The binder covered one face of a long helix in the SlyX homolog from Parvibaculum, a strip of leucines, isoleucines, a tryptophan and a methionine among polar and charged side chains. The starting design was a 69-residue minibinder that laid two helices along this strip.

Target sequence: MSGNGKEIPADAETRIANLEIRLSHQDRTVEELNETIIRQWHEIDVLKRKLGLLQERMESVERDNSKPAGHEPPPPHY

Starting binder sequence: SILREALDSIAAASRLLGQARHIAETTGSDDVRRKSLDVMDALRELIGLAEDVASRAEEARRLARRNNN

Modelled complex:
Amino acid sequence: MSGNGKEIPADAETRIANLEIRLSHQDRTVEELNETIIRQWHEIDVLKRKLGLLQERMESVERDNSKPAGHEPPPPHY
Amino acid sequence: SILREALDSIAAASRLLGQARHIAETTGSDDVRRKSLDVMDALRELIGLAEDVASRAEEARRLARRNNN
């Protein structure tokens, strides 16, 4: 492999190729991480909705259990 | 249980956010950074809900034990 001044030997080409491979791996890693983040956000959103509904149900039960016999509570749930 | 599922998801998200922070800092990716902030906000809300539900469940169990004794 001859070039200008013969200062680009095969090991320099190998080093450049290795750098290009490392950059490609880094790009792929960022892409995979983005996909994983989106999935995690969705899972969190689903769990927030489920816990929110449970929280509302527990609040309703707590209000009913705090009623004196024969006494009407404030109307937070109808 | 839904609380166990929430705790598992919180742990997974915490590990993911650590990885995402490192990658965003080393690569300069604004996309990873922005998505990480969205996950962090959602995670804070999930933790708060999980803590409140757990607290209410513990109080309910405490009252039930007292009433049964």

All structures and binding effects described here were computed, not measured in a laboratory. Each variant carried substitutions in the binder and was compared with the current lead, initially the starting design.

Thr27→Glu + Glu45→Tyr changed a loop threonine resting on target Gln26 and Val30, and a glutamate salt-bridged to target Lys48. Checked in silico, the pair looked like a downgrade. No reliable pose emerged, but either the lost bridge or a charge beside the target's valine could have been responsible.

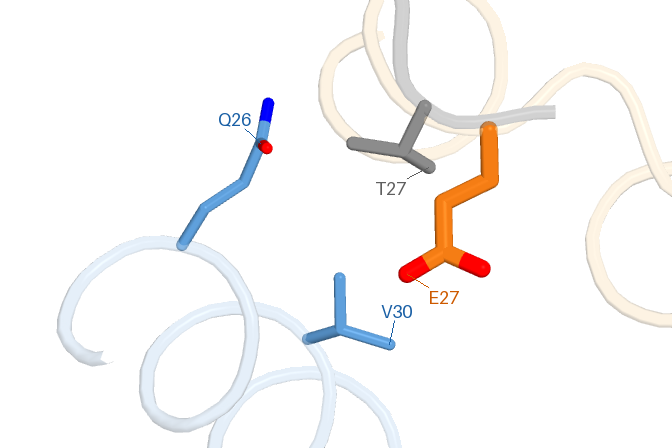
Thr27→Glu is overlaid on the earlier pose, with the old side chain gray, the new one orange, and target Gln26 and Val30 blue. Throughout, dashed lines are the polar contacts of just the one model drawn; a bond that most other predictions lack is treated as absent in the text.

Ile23→His replaced a first-helix residue that lay against target Leu33. Predicted affinity declined from the current lead. The complex could not be modelled with confidence; a polar imidazole was probably a poor partner for leucine.

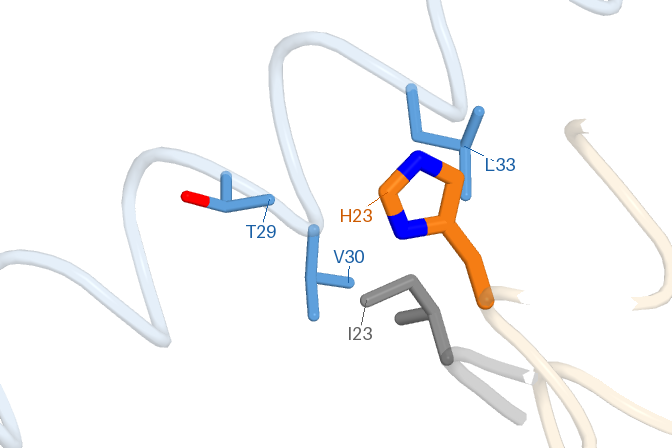
Ile23→His is overlaid on the earlier pose near target Thr29, Val30 and Leu33.

Thr27→Val + Arg56→Phe altered the same loop contact and an arginine that lay along target Met58 and formed salt bridges with target Glu59 and Glu62. There was reason to expect weaker binding. The pose was uncertain, though phenylalanine could not have supplied those charge pairs.

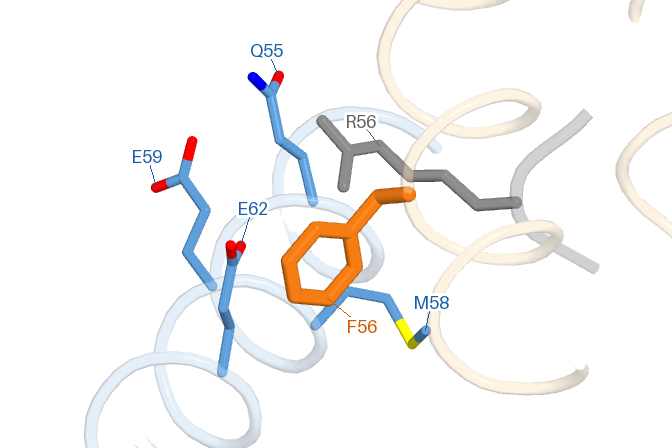
Arg56→Phe is shown with target Met58, Glu59 and Glu62.

Glu5→Tyr + Ser29→Thr changed two peripheral residues, the first grazing target Leu47 and Lys50, the second target Val30. The pair left the design a weaker predicted binder. It had no dependable pose, and such faint original contacts did not explain the loss.

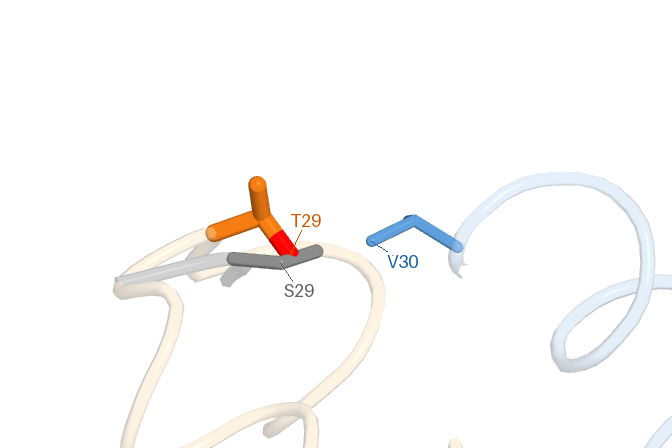
Ser29→Thr is overlaid on the earlier pose beside target Val30.

Asp38→Asn + Ala57→Ile replaced second-helix residues that just reached target Trp41 and Met58, respectively. In silico this looked like a wash, and neither was kept. Binder Asn38 remained marginal, while Ile57 settled against target Met58, apparently too peripheral a gain to matter.

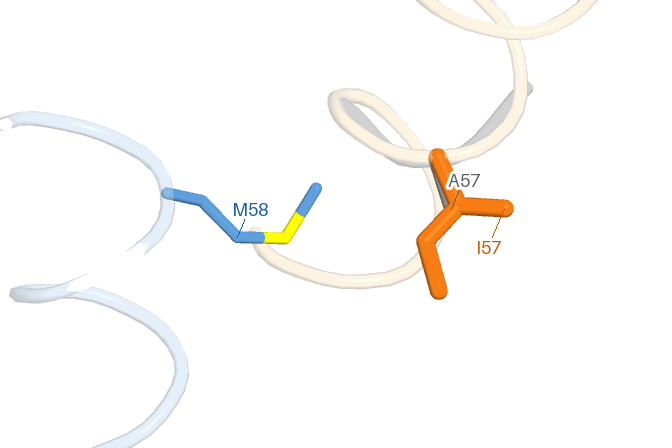
Ala57→Ile is shown beside target Met58, with the old binder overlaid on the new pose.

Leu46→Asp + Val53→Gly changed a leucine seated among target Ile44, Leu47 and Lys48, and a valine against target Leu51, Leu54 and Gln55. Computed affinity fell, and no convincing pose was found. A carboxylate is costly to bury, and glycine removes packing and loosens helices, so either could have hurt.

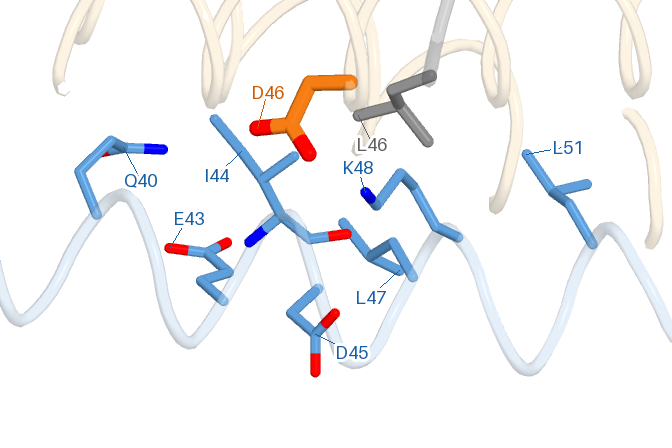
Leu46→Asp is overlaid on the earlier pose among target Ile44, Leu47, Lys48 and Leu51.

Ala6→Val + Ser29→Glu involved an alanine lightly touching target Leu47 and Leu51, and the loop serine near target Val30. Binding was expected to weaken. Without a trustworthy pose the cause stayed open, although valine generally suits a helix less well than alanine.

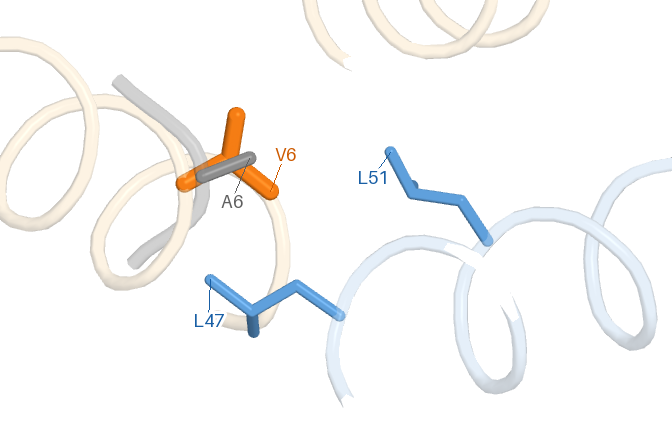
Ala6→Val is shown with target Leu47 and Leu51.

Ile2→Leu + Ala42→Tyr replaced an isoleucine against target Lys50 and Leu51, and an alanine skimming target Trp41, Ile44 and Lys48. The result was a weaker binder in the prediction, with uncertain placement. Tyrosine may have been too bulky there, but its effect was not isolated.

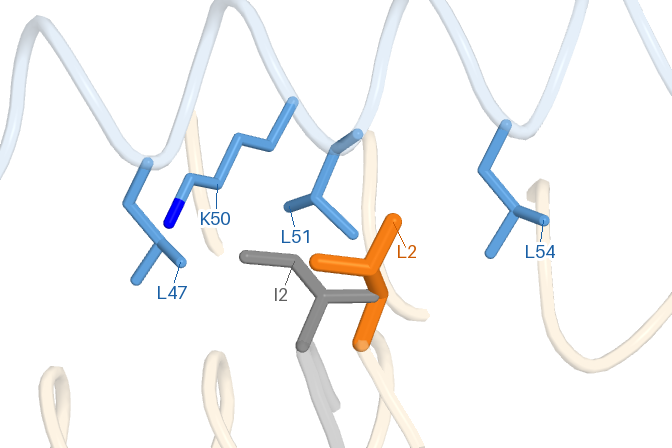
Ile2→Leu is shown with target Leu47, Lys50, Leu51 and Leu54.

Ala12→Tyr + Val53→Leu enlarged an alanine at the edge of target Gln40 and the valine facing target Leu51, Leu54 and Gln55. The computed comparison suggested a downgrade. New contacts could not be assigned; either larger side chain might have crowded the interface.

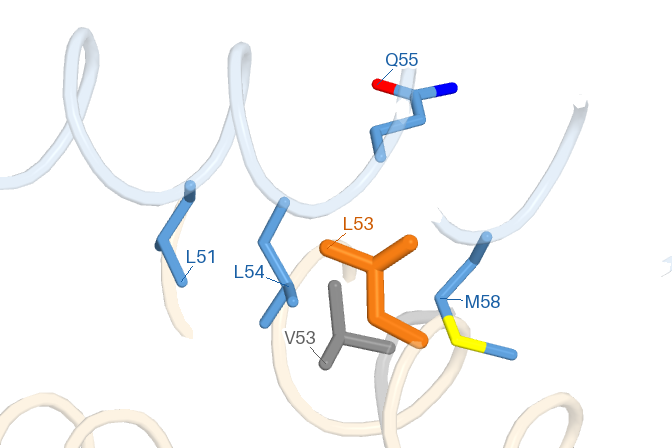
Val53→Leu is shown with target Leu51, Leu54, Gln55 and Met58.

Glu5→Gln + Leu46→Phe changed the glutamate near target Leu47 and Lys50, and the leucine among target Ile44, Leu47 and Lys48. Predicted affinity dropped below the current lead, and the pose was unresolved. Together with the aspartate variant, this hinted that binder position 46 needed leucine's shape as well as its hydrophobicity, though neither substitution was tested alone.

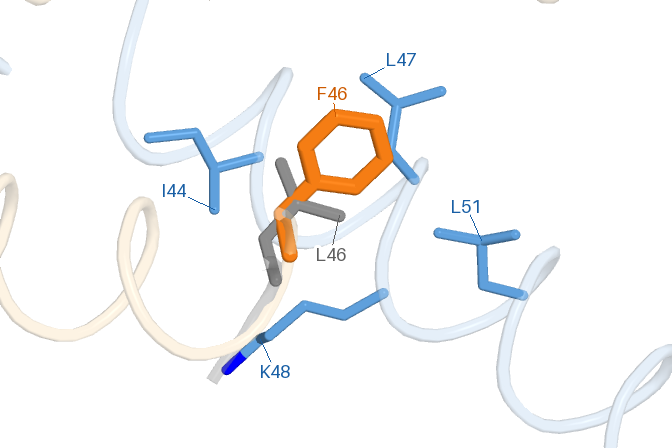
Leu46→Phe is overlaid on the earlier pose among target Ile44, Leu47, Lys48 and Leu51.

Arg56→Trp changed only the arginine contacting target Met58, Glu59 and Glu62. The calculation gave reason to expect weaker binding. No firm pose resulted, but both aromatic replacements had now fared badly, suggesting that this acidic patch favored a positive partner.

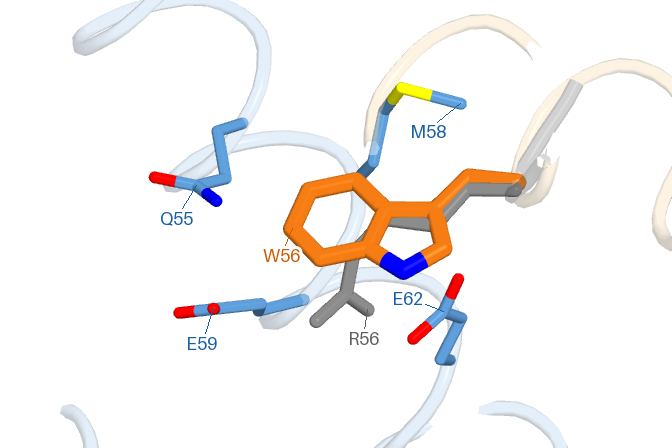
Arg56→Trp is overlaid on the earlier pose near target Met58, Glu59 and Glu62.

Glu5→Met + Val39→Met replaced the glutamate grazing target Leu47 and Lys50, and a valine against target Trp41. The pair made a stronger predicted binder, which became the current lead. Binder Met5 rested on target Leu47, while binder Met39 reached target Ile37, Gln40 and Ile44. Flexible nonpolar chains plausibly covered more of the hydrophobic strip, but the credit could not be divided.

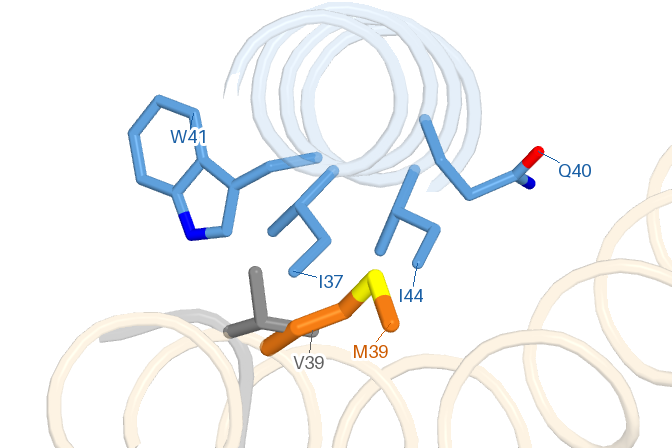
Val39→Met is shown with target Ile37, Gln40, Trp41 and Ile44.

Leu49→Glu replaced a second-helix leucine lying against target Lys48 and Leu51. Checked in silico, it looked like a large upgrade and was carried forward. Binder Glu49 only brushed target Leu51 and Gln55, but the pose shifted. Binder Ile2 left target Lys50 and gained Arg57 and Met58, binder Met5 moved from target Leu47 to Leu54, and binder Ser9 lost a backbone hydrogen bond to target Gln40. The gain probably came from this new seating more than from the glutamate's own contacts.

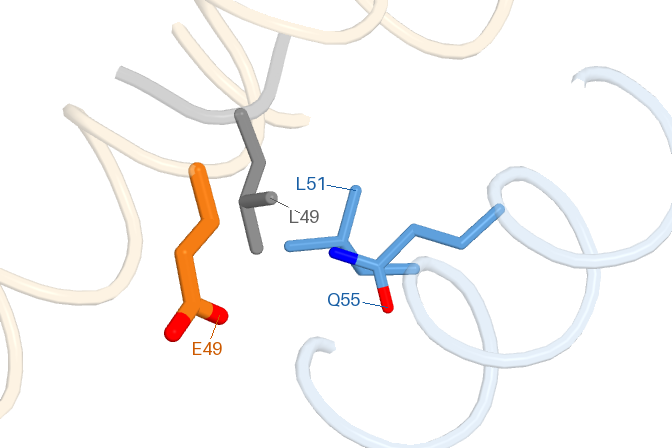
Leu49→Glu is shown near target Leu51 and Gln55, with the old binder overlaid on the new pose.

Ile23→Leu + Leu63→Val changed the isoleucine on target Leu33 and a leucine with no lasting target contact. Predicted affinity did not depart appreciably from the current lead, which stayed in place. Binder Leu23 skimmed target Leu33, Thr36, Ile37 and Gln40, and binder Val63 met target Asn65. Position 23 seemed to tolerate another aliphatic residue better than it had histidine, albeit in a different design.

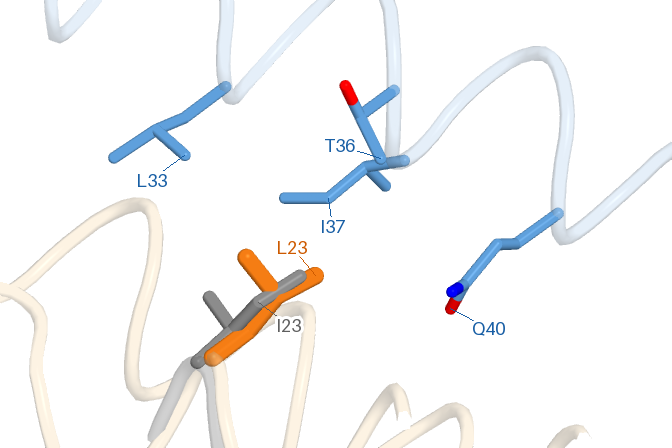
Ile23→Leu is shown with target Leu33, Thr36, Ile37 and Gln40.

Glu49→Arg reversed the charge of the residue brushing target Leu51 and Gln55. Binding was expected to be neither stronger nor weaker, and glutamate was retained. Arginine leaned on target Leu51 and hydrogen-bonded to target Gln55. Binder Ile2 and Val53 gained packing around target Leu54, while binder Leu46 lost it at target Leu47 and Leu51. Since either charge served, the earlier gain may have come from exchanging leucine for a long polar residue.

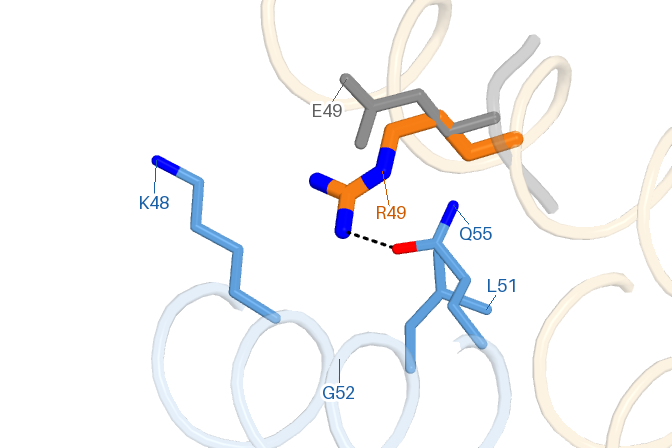
Glu49→Arg is shown with target Lys48, Leu51 and Gln55.

Ser9→Ile + Met39→Val changed a serine now just within reach of target Leu47 and Leu54, and reverted the methionine spanning target Ile37, Gln40, Trp41 and Ile44. This left a stronger binder in the model, and it became the current lead. Binder Ile9 nestled against target Leu47, Lys50 and Leu51, binder Val39 kept target Gln40 and Trp41, and binder Ala50 lost its contact with target Leu51. Isoleucine filling a leucine-rich patch was a plausible cause, though no variant separated the two substitutions.

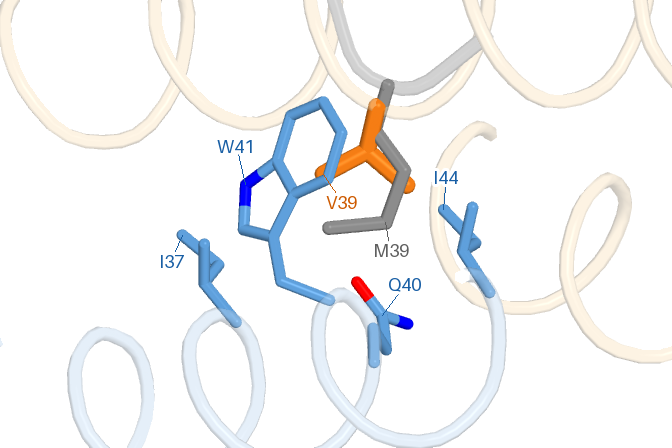
Met39→Val is shown with target Ile37, Gln40, Trp41 and Ile44.

Ala13→Thr replaced a first-helix alanine in glancing contact with target Leu47. In silico it looked like a wash and was not kept. Threonine touched that leucine just as lightly, so its extra atoms presumably found little to engage, and binder Ile9 lost its packing there.

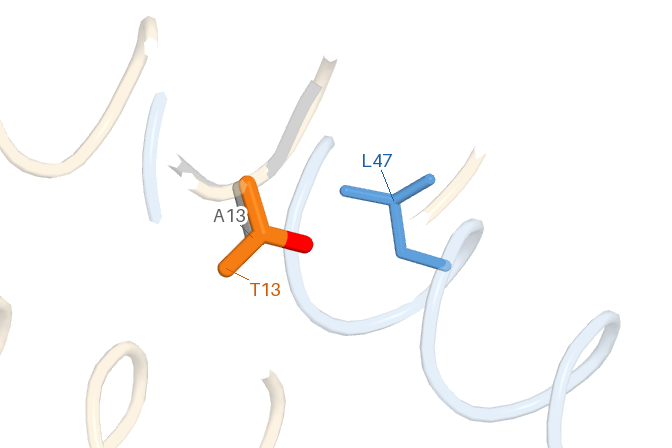
Ala13→Thr is shown beside target Leu47.

The best design overall carried Glu5→Met + Ser9→Ile + Leu49→Glu, with position 39 back at valine. It was predicted to bind far better than the starting design, with a confidently modelled interface.

Final binder sequence: SILRMALDIIAAASRLLGQARHIAETTGSDDVRRKSLDVMDALRELIGEAEDVASRAEEARRLARRNNN

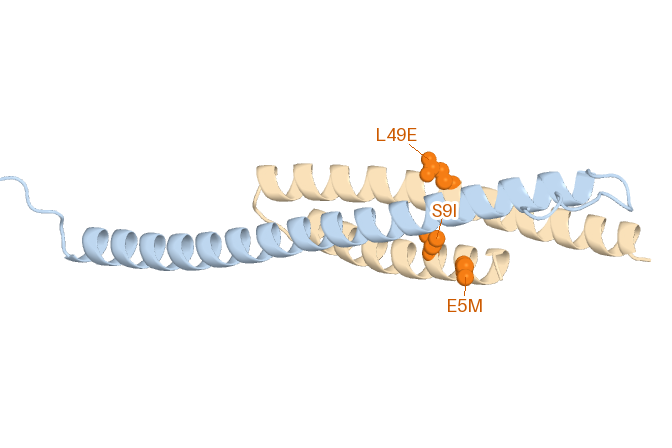
The final complex is shown with the target pale blue, the binder pale orange, and the side chains that differ from the start as orange spheres.

The predictions favored nonpolar side chains along the target's hydrophobic strip. On the binder's first helix, Ile2, Met5 and Ile9 covered the target from Leu47 to Met58. On its second, Val39, Ala42, Leu43 and Leu46 covered the target from Gln40 to Leu51, while binder Ile23 and Val32 met target Leu33. Polar contacts completed the interface: binder Gln19 and Lys35 hydrogen-bonded to target Gln40 and Asn34, respectively, and binder Arg56 paired with target Glu62.

Within the binder, the calculations favored an aliphatic residue at 23, a long polar residue of either charge at 49, and arginine at 56. The clearest things to avoid were histidine at 23 and an aromatic ring at 56. Paired substitutions also cautioned, less firmly, against a charge or ring at 46, tyrosine at 12 or 42, replacing Val53, and altering loop positions 27 and 29. Added contacts did not always improve predicted binding, and the largest gain came with a change in how the whole binder sat on the helix.